The target is a LuxR-family transcriptional regulator from Kutzneria sp., the maltose regulon positive regulatory protein, or possibly one domain of it.

Target sequence: MLDVGAARTAPCHDPAKPSVPRTPLEELSEREDEIARLVARGLTNRQVATHLGISPHTVNFHLRRIFRKLSITTRVRLGHLIAQVDSEHGTPVSR

Starting minibinder sequence: PSFDEFADRVPDRELHRLFRRALRRIRRASGGSWSEATIEREANRFFDLFFDALEERNEPQNLEQLERAFDRYYDRVERYLRQQ

Co-folded model of the target and the binder:
């Protein structure tokens, strides 16, 4: 599991990460979507944790899984992704 | 059932308990030579790596398996840190 001696990472050369999957947010659970949208608004892990009544470690746990599912690495990218998805759907009122 | 479905259902109380245990194990392995800030940073880093690895392997699928994996992982982390 922990392996400090194997640097087997390839350069960032994936065959073109798609710019944005059409509905990547559908992969998120209700909890994950809730956390993702709070983070996209600029809340820190502690602020999200306080808002949801959970520990910051739980927030970080879910946030890392959110990043993995969405193939992003930063909170800024998360904000852009959410804004882009909402813009493409004309801000549906169904929610 | 996948690790993803299990992970979504892990109670906050259990994650918090595991982190406190991780923090204690890292502090022990530091041998008293690290600042509290360093201990916290390393505890968070190894905790993140633990769950990243579990998700990649799509394991475990229940709390009992999670706790066993946690103990095995931190046994290795402590050994690694003592060799530093």
């Amino acid at each position: 599991m922990l392996d400090v001696g194997a640097a087997r990472t390839a350069p960032c050369h994936d065959p073109a990460k798609p710019s944005v999957p059409r509905t990547p947010l559908e992969e998120l659970s209700e909890r994950e979507d809730e956390i993702a949208r709070l983070v996209a608004r600029g809340l820190t892990n502690r602020q999200v944790a306080t808002h949801l009544g959970i520990s910051p470690h739980t927030v970080n746990f879910h946030l890392r899984r959110i990043f993995r599912k969405l193939s992003i690495t930063t909170r800024v990218r998360l904000g852009h992704l959410i804004a882009q998805v909402d813009s493409e759907h004309g801000t549906p009122v169904s929610r | 059932p996948s690790f993803d479905e299990f992970a979504d259902r892990v109670p906050d109380r259990e994650l918090h308990r595991l982190f406190r245990r991780a923090l204690r194990r890292i502090r022990r392995a530091s041998g008293g030579s690290w600042s509290e800030a360093t201990i916290e940073r390393e505890a968070n880093r190894f905790f993140d790596l633990f769950f990243d690895a579990l998700e990649e392997r799509n394991e475990p699928q229940n709390l009992e398996q999670l706790e066993r994996a946690f103990d095995r992982y931190y046994d290795r982390v402590e050994r690694y840190l003592r060799q530093q």

All structures and changes in binding described here are computed predictions, not measurements.

## Design 1: Val77Met

Is the binder with Val77Met predicted to hold onto the target as well as the starting design? Yes, about as well.

Val77, in the binder's fourth helix, only grazes target Leu2, and methionine finds no lasting contact. Elsewhere, binder Phe3 comes to rest against target Arg65, while binder Asp4 loses its backbone hydrogen bond to that arginine. Position 77 seems peripheral, and the starting design remains the baseline.

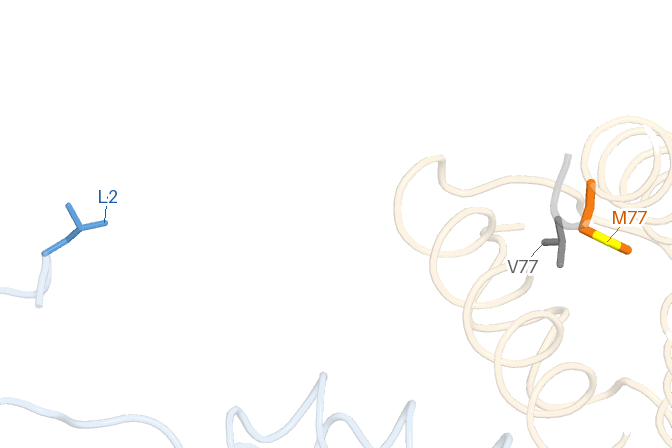
Val77Met is shown near target Leu2, with the old side chain in gray, the new one in orange and the target in blue. Throughout, dashed lines are the polar contacts of just the one model drawn; the text follows the consensus of the predictions, so the two can differ.

## Design 2: Leu15Gln

Does Leu15Gln leave predicted binding increased, decreased or unchanged? Greatly decreased.

Leu15, in the second helix, lies against target Thr58 and Phe61. With glutamine, the binder cannot be placed reliably on the target. A polar amide is probably a poor substitute for a hydrocarbon side chain beside an aromatic ring. Leucine stays.

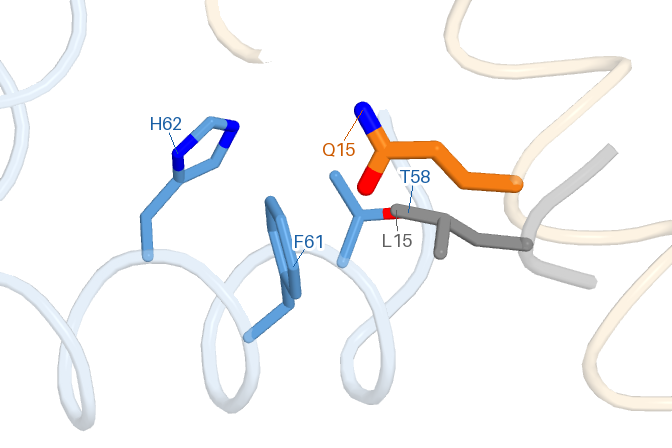
Leu15Gln is shown with target Thr58, Phe61 and His62.

## Design 3: Asp12Asn

Does Asp12Asn raise, lower or preserve predicted binding? It lowers it sharply.

Asp12, also in the second helix, touches target Ile54 and Thr58 and forms hydrogen bonds with Thr58 and with Ser55, including its backbone. The asparagine variant has no dependable modelled position. Asparagine keeps the size but drops the charge and turns one hydrogen-bond acceptor into a donor, which suggests that the carboxylate itself matters. The swap is dropped.

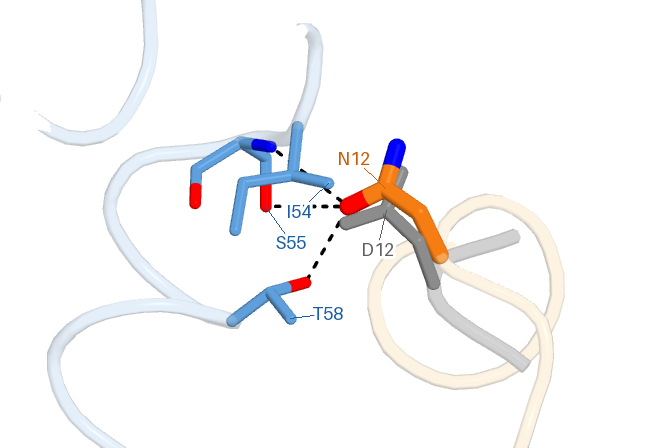
Asp12Asn is shown with target Ile54, Ser55 and Thr58.

## Design 4: Asp12Thr

Is the Asp12Thr variant expected to grip the target as well as the baseline? No, far less well.

No convincing complex emerges. Threonine can form hydrogen bonds, but its single neutral hydroxyl on a branched side chain probably cannot reproduce aspartate's links to target Ser55 and Thr58. Being small and polar appears insufficient, and aspartate stays.

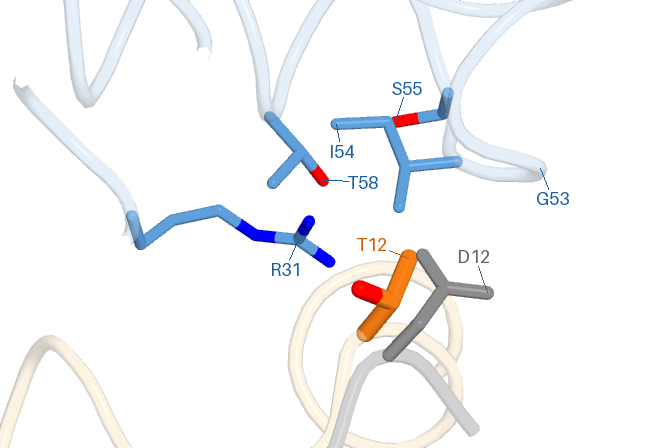
Asp12Thr is shown with target Arg31, Gly53, Ile54, Ser55 and Thr58.

## Design 5: Asp4Pro

How would you classify predicted binding after Asp4Pro: increased, decreased or unchanged? Increased.

Asp4, in the first helix, forms salt bridges with target Arg65 and Lys69 but sits close to the like charge of target Glu32. Proline gives up both the bridges and the repulsion, while keeping the backbone hydrogen bond to Arg65.

The binder also shifts. Its Asp8 gains a salt bridge to target Lys69, and its Asp12 gains a salt bridge to target Arg31 and a hydrogen bond to His62. Binder Ala7 leaves target Phe61 and Arg65, and Asp8 loses a hydrogen bond to target Ser29. The benefit may come from reduced repulsion, the new seating, or proline's rigidity, which often suits a helix's first turn. This design becomes the baseline.

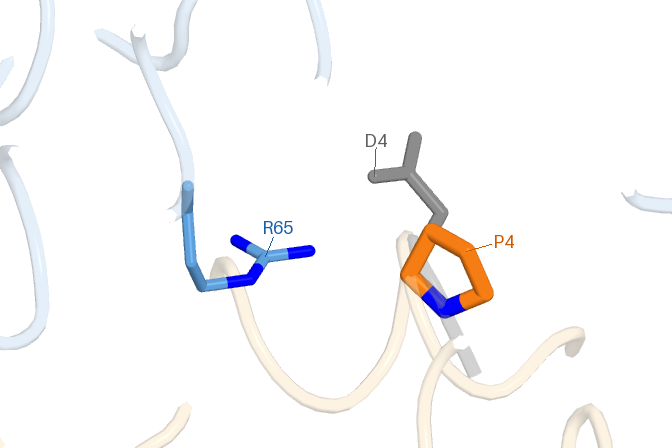
Asp4Pro is shown with target Arg65, with the old binder laid onto the new pose.

## Design 6: Asp8Asn/Asp12Tyr

Is Asp8Asn/Asp12Tyr predicted to raise, lower or preserve binding? It lowers it greatly.

In the baseline, Asp8 in the first helix touches target Ser29 and forms salt bridges with Arg65 and Lys69, despite nearby Glu32. Asp12 pairs with target Arg31, hydrogen-bonds to His62 and touches Ile54 and Thr58. With both replaced, the binder's placement is uncertain. Losing two charges could explain this, though the pair does not reveal each swap's share. Neither is kept.

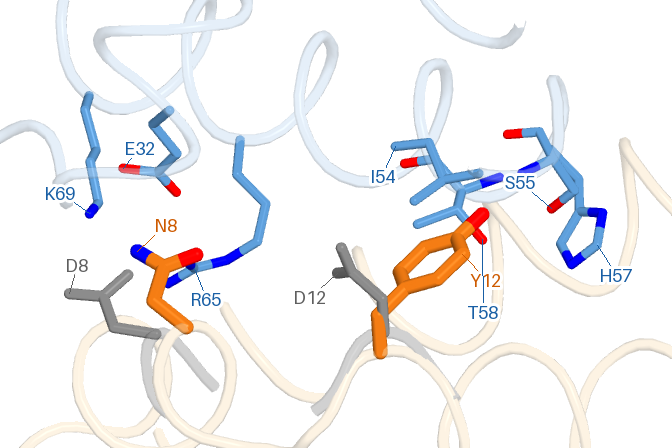
Asp8Asn/Asp12Tyr is laid onto the baseline pose, with target residues including Glu32, Thr58, Arg65 and Lys69.

## Design 7: Asp48Met/Leu54Ala

Does the Asp48Met/Leu54Ala variant hold on as well as the baseline in the prediction? Yes, and even better.

Both positions are in the third helix. Asp48 hydrogen-bonds to target Asn60 and lies against Arg64, forming a salt bridge. Methionine trades those polar bonds for close contact with Asn60, Phe61 and Arg64. Its flexible, nonpolar chain plausibly suits the ring and the arginine's hydrocarbon stem.

Neither leucine nor alanine at binder position 54 has a lasting target contact, and binder His16 loses a hydrogen bond to target His57. The contacts point toward Met48, but neither swap is tested alone. Both enter the baseline.

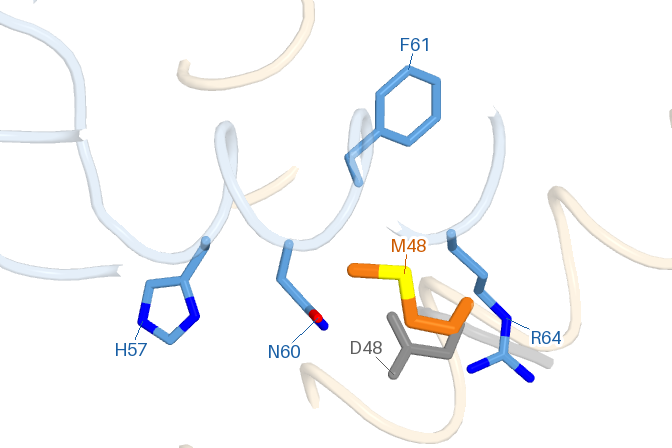
Asp48Met is shown with target His57, Asn60, Phe61 and Arg64.

## Design 8: Asp12Tyr

With Asp12Tyr alone, is predicted binding increased, decreased or unchanged? Greatly decreased.

Aspartate's links to target Arg31 and His62 give way to a complex that cannot be modelled with confidence. Tyrosine cannot form the salt bridge, and its ring may crowd target Ile54 and Thr58. This swap could therefore account for the result of design 6 by itself, although the baseline differs. It is dropped.

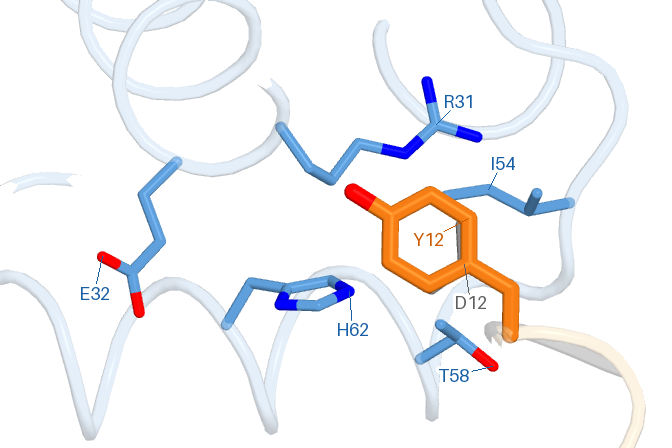
Asp12Tyr is laid onto the baseline pose, with target Arg31, Glu32, Ile54, Thr58 and His62.

## Design 9: Asp8Leu

Would Asp8Leu raise, lower or preserve computed binding? It lowers it by a wide margin.

The variant finds no reliable seat on the target. Leucine removes the repulsion from target Glu32, but it cannot form aspartate's salt bridges to Arg65 and Lys69. At this position, the attractions seem to outweigh the nearby like charge. Aspartate stays.

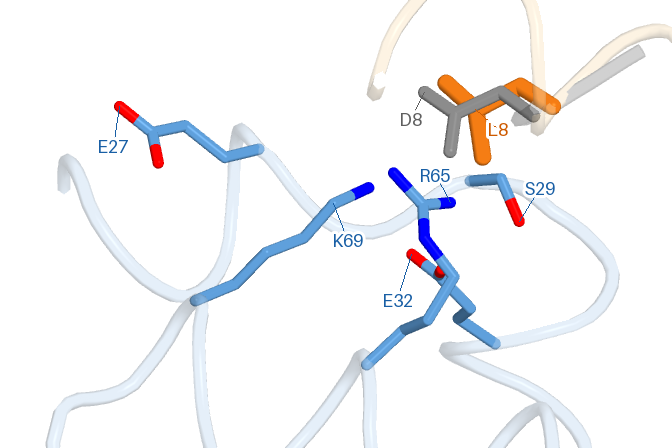
Asp8Leu is laid onto the baseline pose, with target Glu27, Ser29, Glu32, Arg65 and Lys69.

## Design 10: Asp12Glu/Asp52Tyr

Is the Asp12Glu/Asp52Tyr variant predicted to keep its hold on the target? No, it holds on far less well.

Asp52, in the third helix, forms salt bridges with target Arg64 and Arg68, which tyrosine cannot do. Glu12 keeps its charge but is one carbon longer, which might misalign it with target Arg31 and His62. The modelled arrangement is unreliable, and either swap could be responsible. Both are dropped.

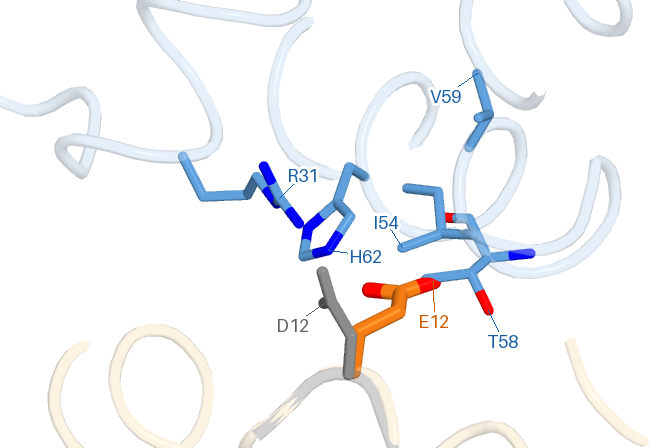
Asp12Glu is laid onto the baseline pose, with target Arg31, Ile54, Thr58, Val59 and His62.

## Design 11: Leu15Tyr

Is the expected binding of the Leu15Tyr variant increased, decreased or unchanged? Strongly decreased.

Leu15 rests against target Phe61, whereas the tyrosine variant yields no trustworthy complex. An aromatic partner might seem attractive, but tyrosine is bulkier and carries a hydroxyl. Taken with the glutamine result, this suggests a snug site suited to leucine's shape and nonpolar surface. Leucine stays.

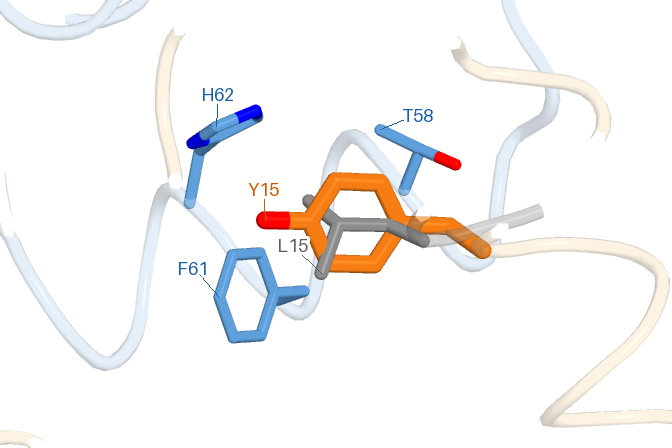
Leu15Tyr is shown with target Thr58, Phe61 and His62.

## Design 12: Phe47Met

Does the prediction have Phe47Met raising, lowering or preserving binding? Lowering it.

Phe47, in the third helix, just brushes target Phe61, and methionine makes no persistent target contact. So light a contact does not fully explain the decline. The rigid ring may also support the binder's fold or neighboring side chains. Phenylalanine stays.

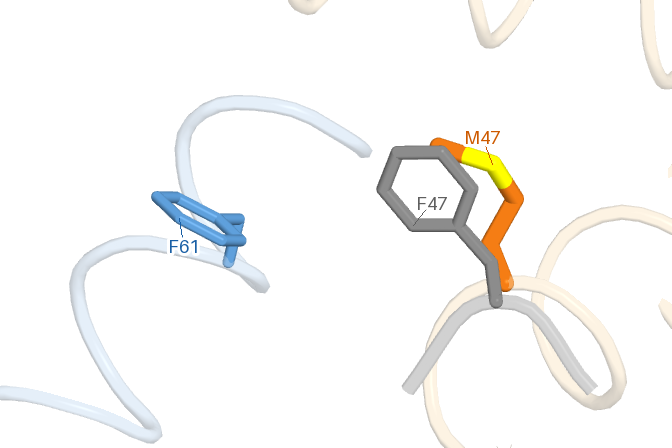
Phe47Met is shown with target Phe61.

## Design 13: Asp8Asn/Leu15Met

Should the Asp8Asn/Leu15Met variant hold on as well as the baseline? No, its predicted hold is much weaker.

Both swaps look mild, yet the binder has no well-defined position. Asparagine lacks the charge that pairs Asp8 with target Arg65 and Lys69. Methionine stays nonpolar but replaces leucine's branched shape against target Phe61. Their effects cannot be separated, and neither is kept.

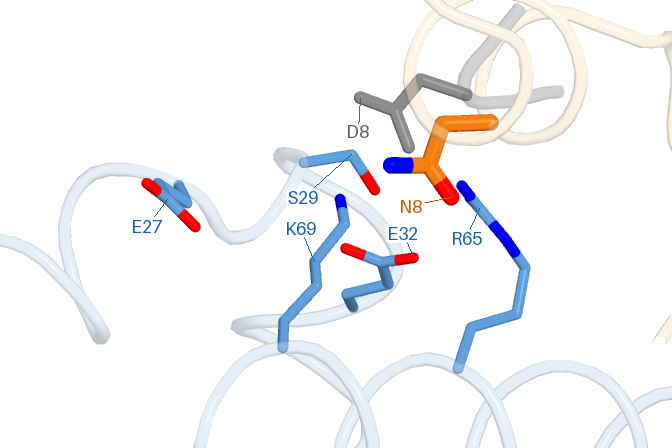
Asp8Asn is laid onto the baseline pose, with target Glu27, Ser29, Glu32, Arg65 and Lys69.

## Design 14: Asp8Glu/Asp12Ala

Would you class predicted binding with Asp8Glu/Asp12Ala as increased, decreased or unchanged? Greatly decreased.

Alanine cannot make Asp12's polar bonds to target Arg31 and His62, while glutamate keeps a charge that could pair with target Arg65 and Lys69. No credible complex results. Given the single swaps at position 12, alanine could suffice to explain this, leaving glutamate's effect unknown. The baseline stands.

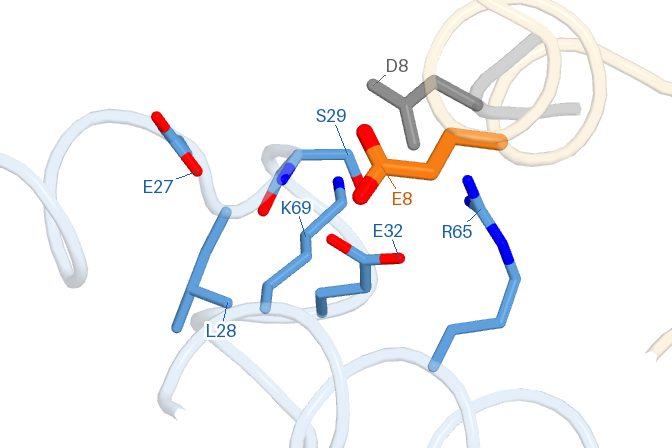
Asp8Glu is laid onto the baseline pose, with target residues including Ser29, Glu32, Arg65 and Lys69.

## Design 15: Phe51Ser

Is Phe51Ser expected to raise, lower or preserve binding? It lowers it steeply.

Phe51, in the third helix, presses against target Phe61. With serine, the binder's position becomes doubtful. Replacing a large ring with a small polar group probably leaves a gap in the nonpolar cluster around that target residue. Phenylalanine stays.

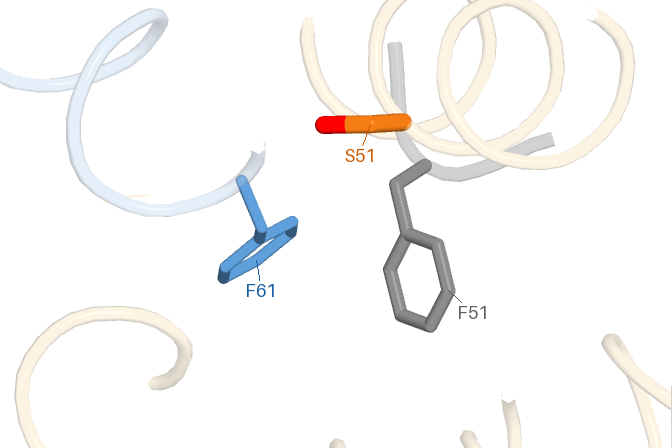
Phe51Ser is shown with target Phe61.

## Design 16: His16Glu

Is the His16Glu variant predicted to hold the target as well as before? Yes, and more firmly.

His16, in the second helix, only skims target Ser55 and Thr58. Glutamate hydrogen-bonds to both, as well as to the Ser55 backbone, and lies against Thr58. Binder Phe47 also settles against target Phe61.

Asp12 makes these same hydrogen bonds in the starting design but not after the shift in design 5. Glu16 thus appears to refill a site suited to a carboxylate, where hydroxyls and a backbone amide can act as donors. The swap joins the baseline.

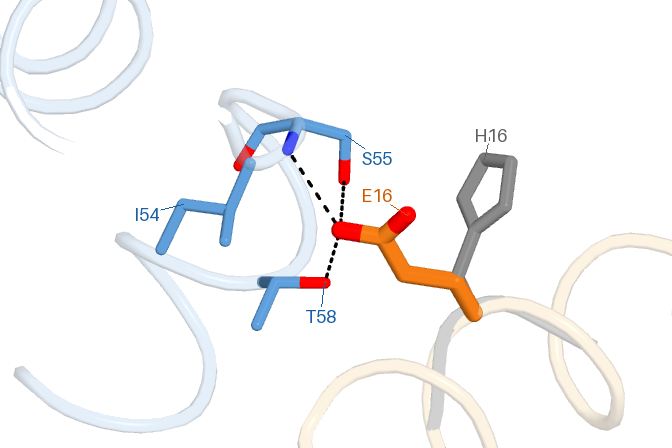
His16Glu is shown with target Ile54, Ser55 and Thr58.

## Design 17: Asp8Ile

After Asp8Ile, is computed binding increased, decreased or unchanged? Greatly decreased.

Aspartate touches target Ser29 and pairs with Arg65 and Lys69, but isoleucine keeps no lasting contact. Binder Pro4 also loses its backbone hydrogen bond to target Arg65, Met48 leaves target Asn60, and Glu55 no longer lies against target Arg68. As with leucine, removing this charge seems to unsettle the wider interface. The swap is dropped.

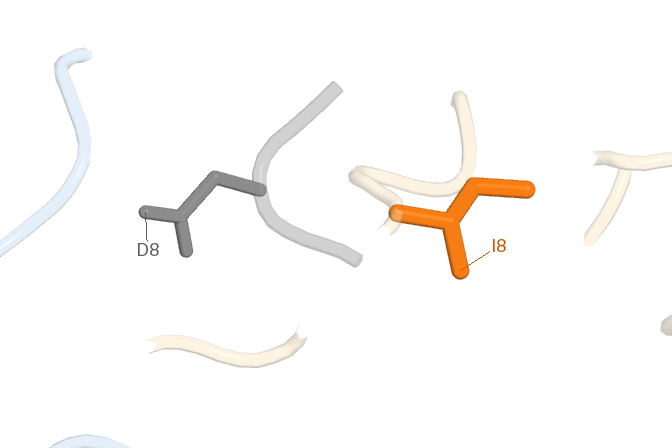
Asp8Ile is shown with the old binder laid onto the new pose and no target residue close enough to draw.

## What this target wants

The best overall is design 16, which carries Asp4Pro/His16Glu/Asp48Met/Leu54Ala. Its interface is modelled with confidence, and its predicted binding is far better than the starting design's.

Final sequence: PSFPEFADRVPDRELERLFRRALRRIRRASGGSWSEATIEREANRFFMLFFDAAEERNEPQNLEQLERAFDRYYDRVERYLRQQ

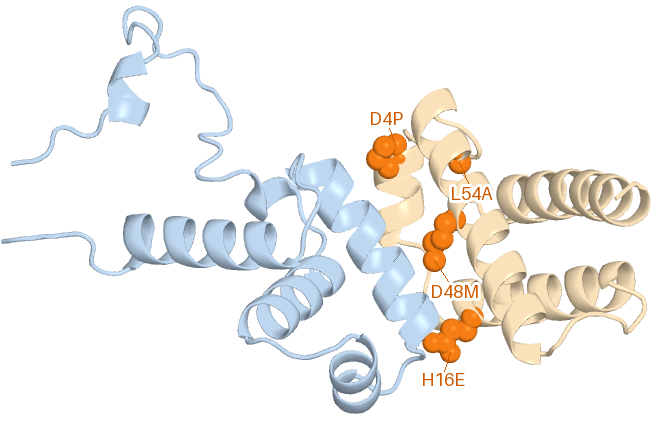
The final complex is shown with the target in pale blue, the binder in pale orange and the changed side chains as orange spheres.

The predictions favor a nonpolar cluster around target Phe61, built from binder Leu15, Phe47, Met48 and Phe51. Met48 comes with Ala54, so its own contribution is inferred. Next door, binder Phe19 and Phe47 rest against target His57, and binder Asn44 hydrogen-bonds to it.

Around this cluster, they favor well-placed carboxylates: Asp8 for target Arg65 and Lys69, Asp12 for target Arg31 and His62, and Glu16 for target Ser55 and Thr58. Binder Asp52 and Glu55 pair with target Arg64, Arg65 and Arg68, though neither is tested alone. More negative charge is not always better, since proline is preferred to aspartate at binder position 4.

The predictions argue against nonpolar side chains at binder position 8, uncharged ones at 12, polar or bulkier ones at 15, and giving up the aromatic ring at 47 or 51.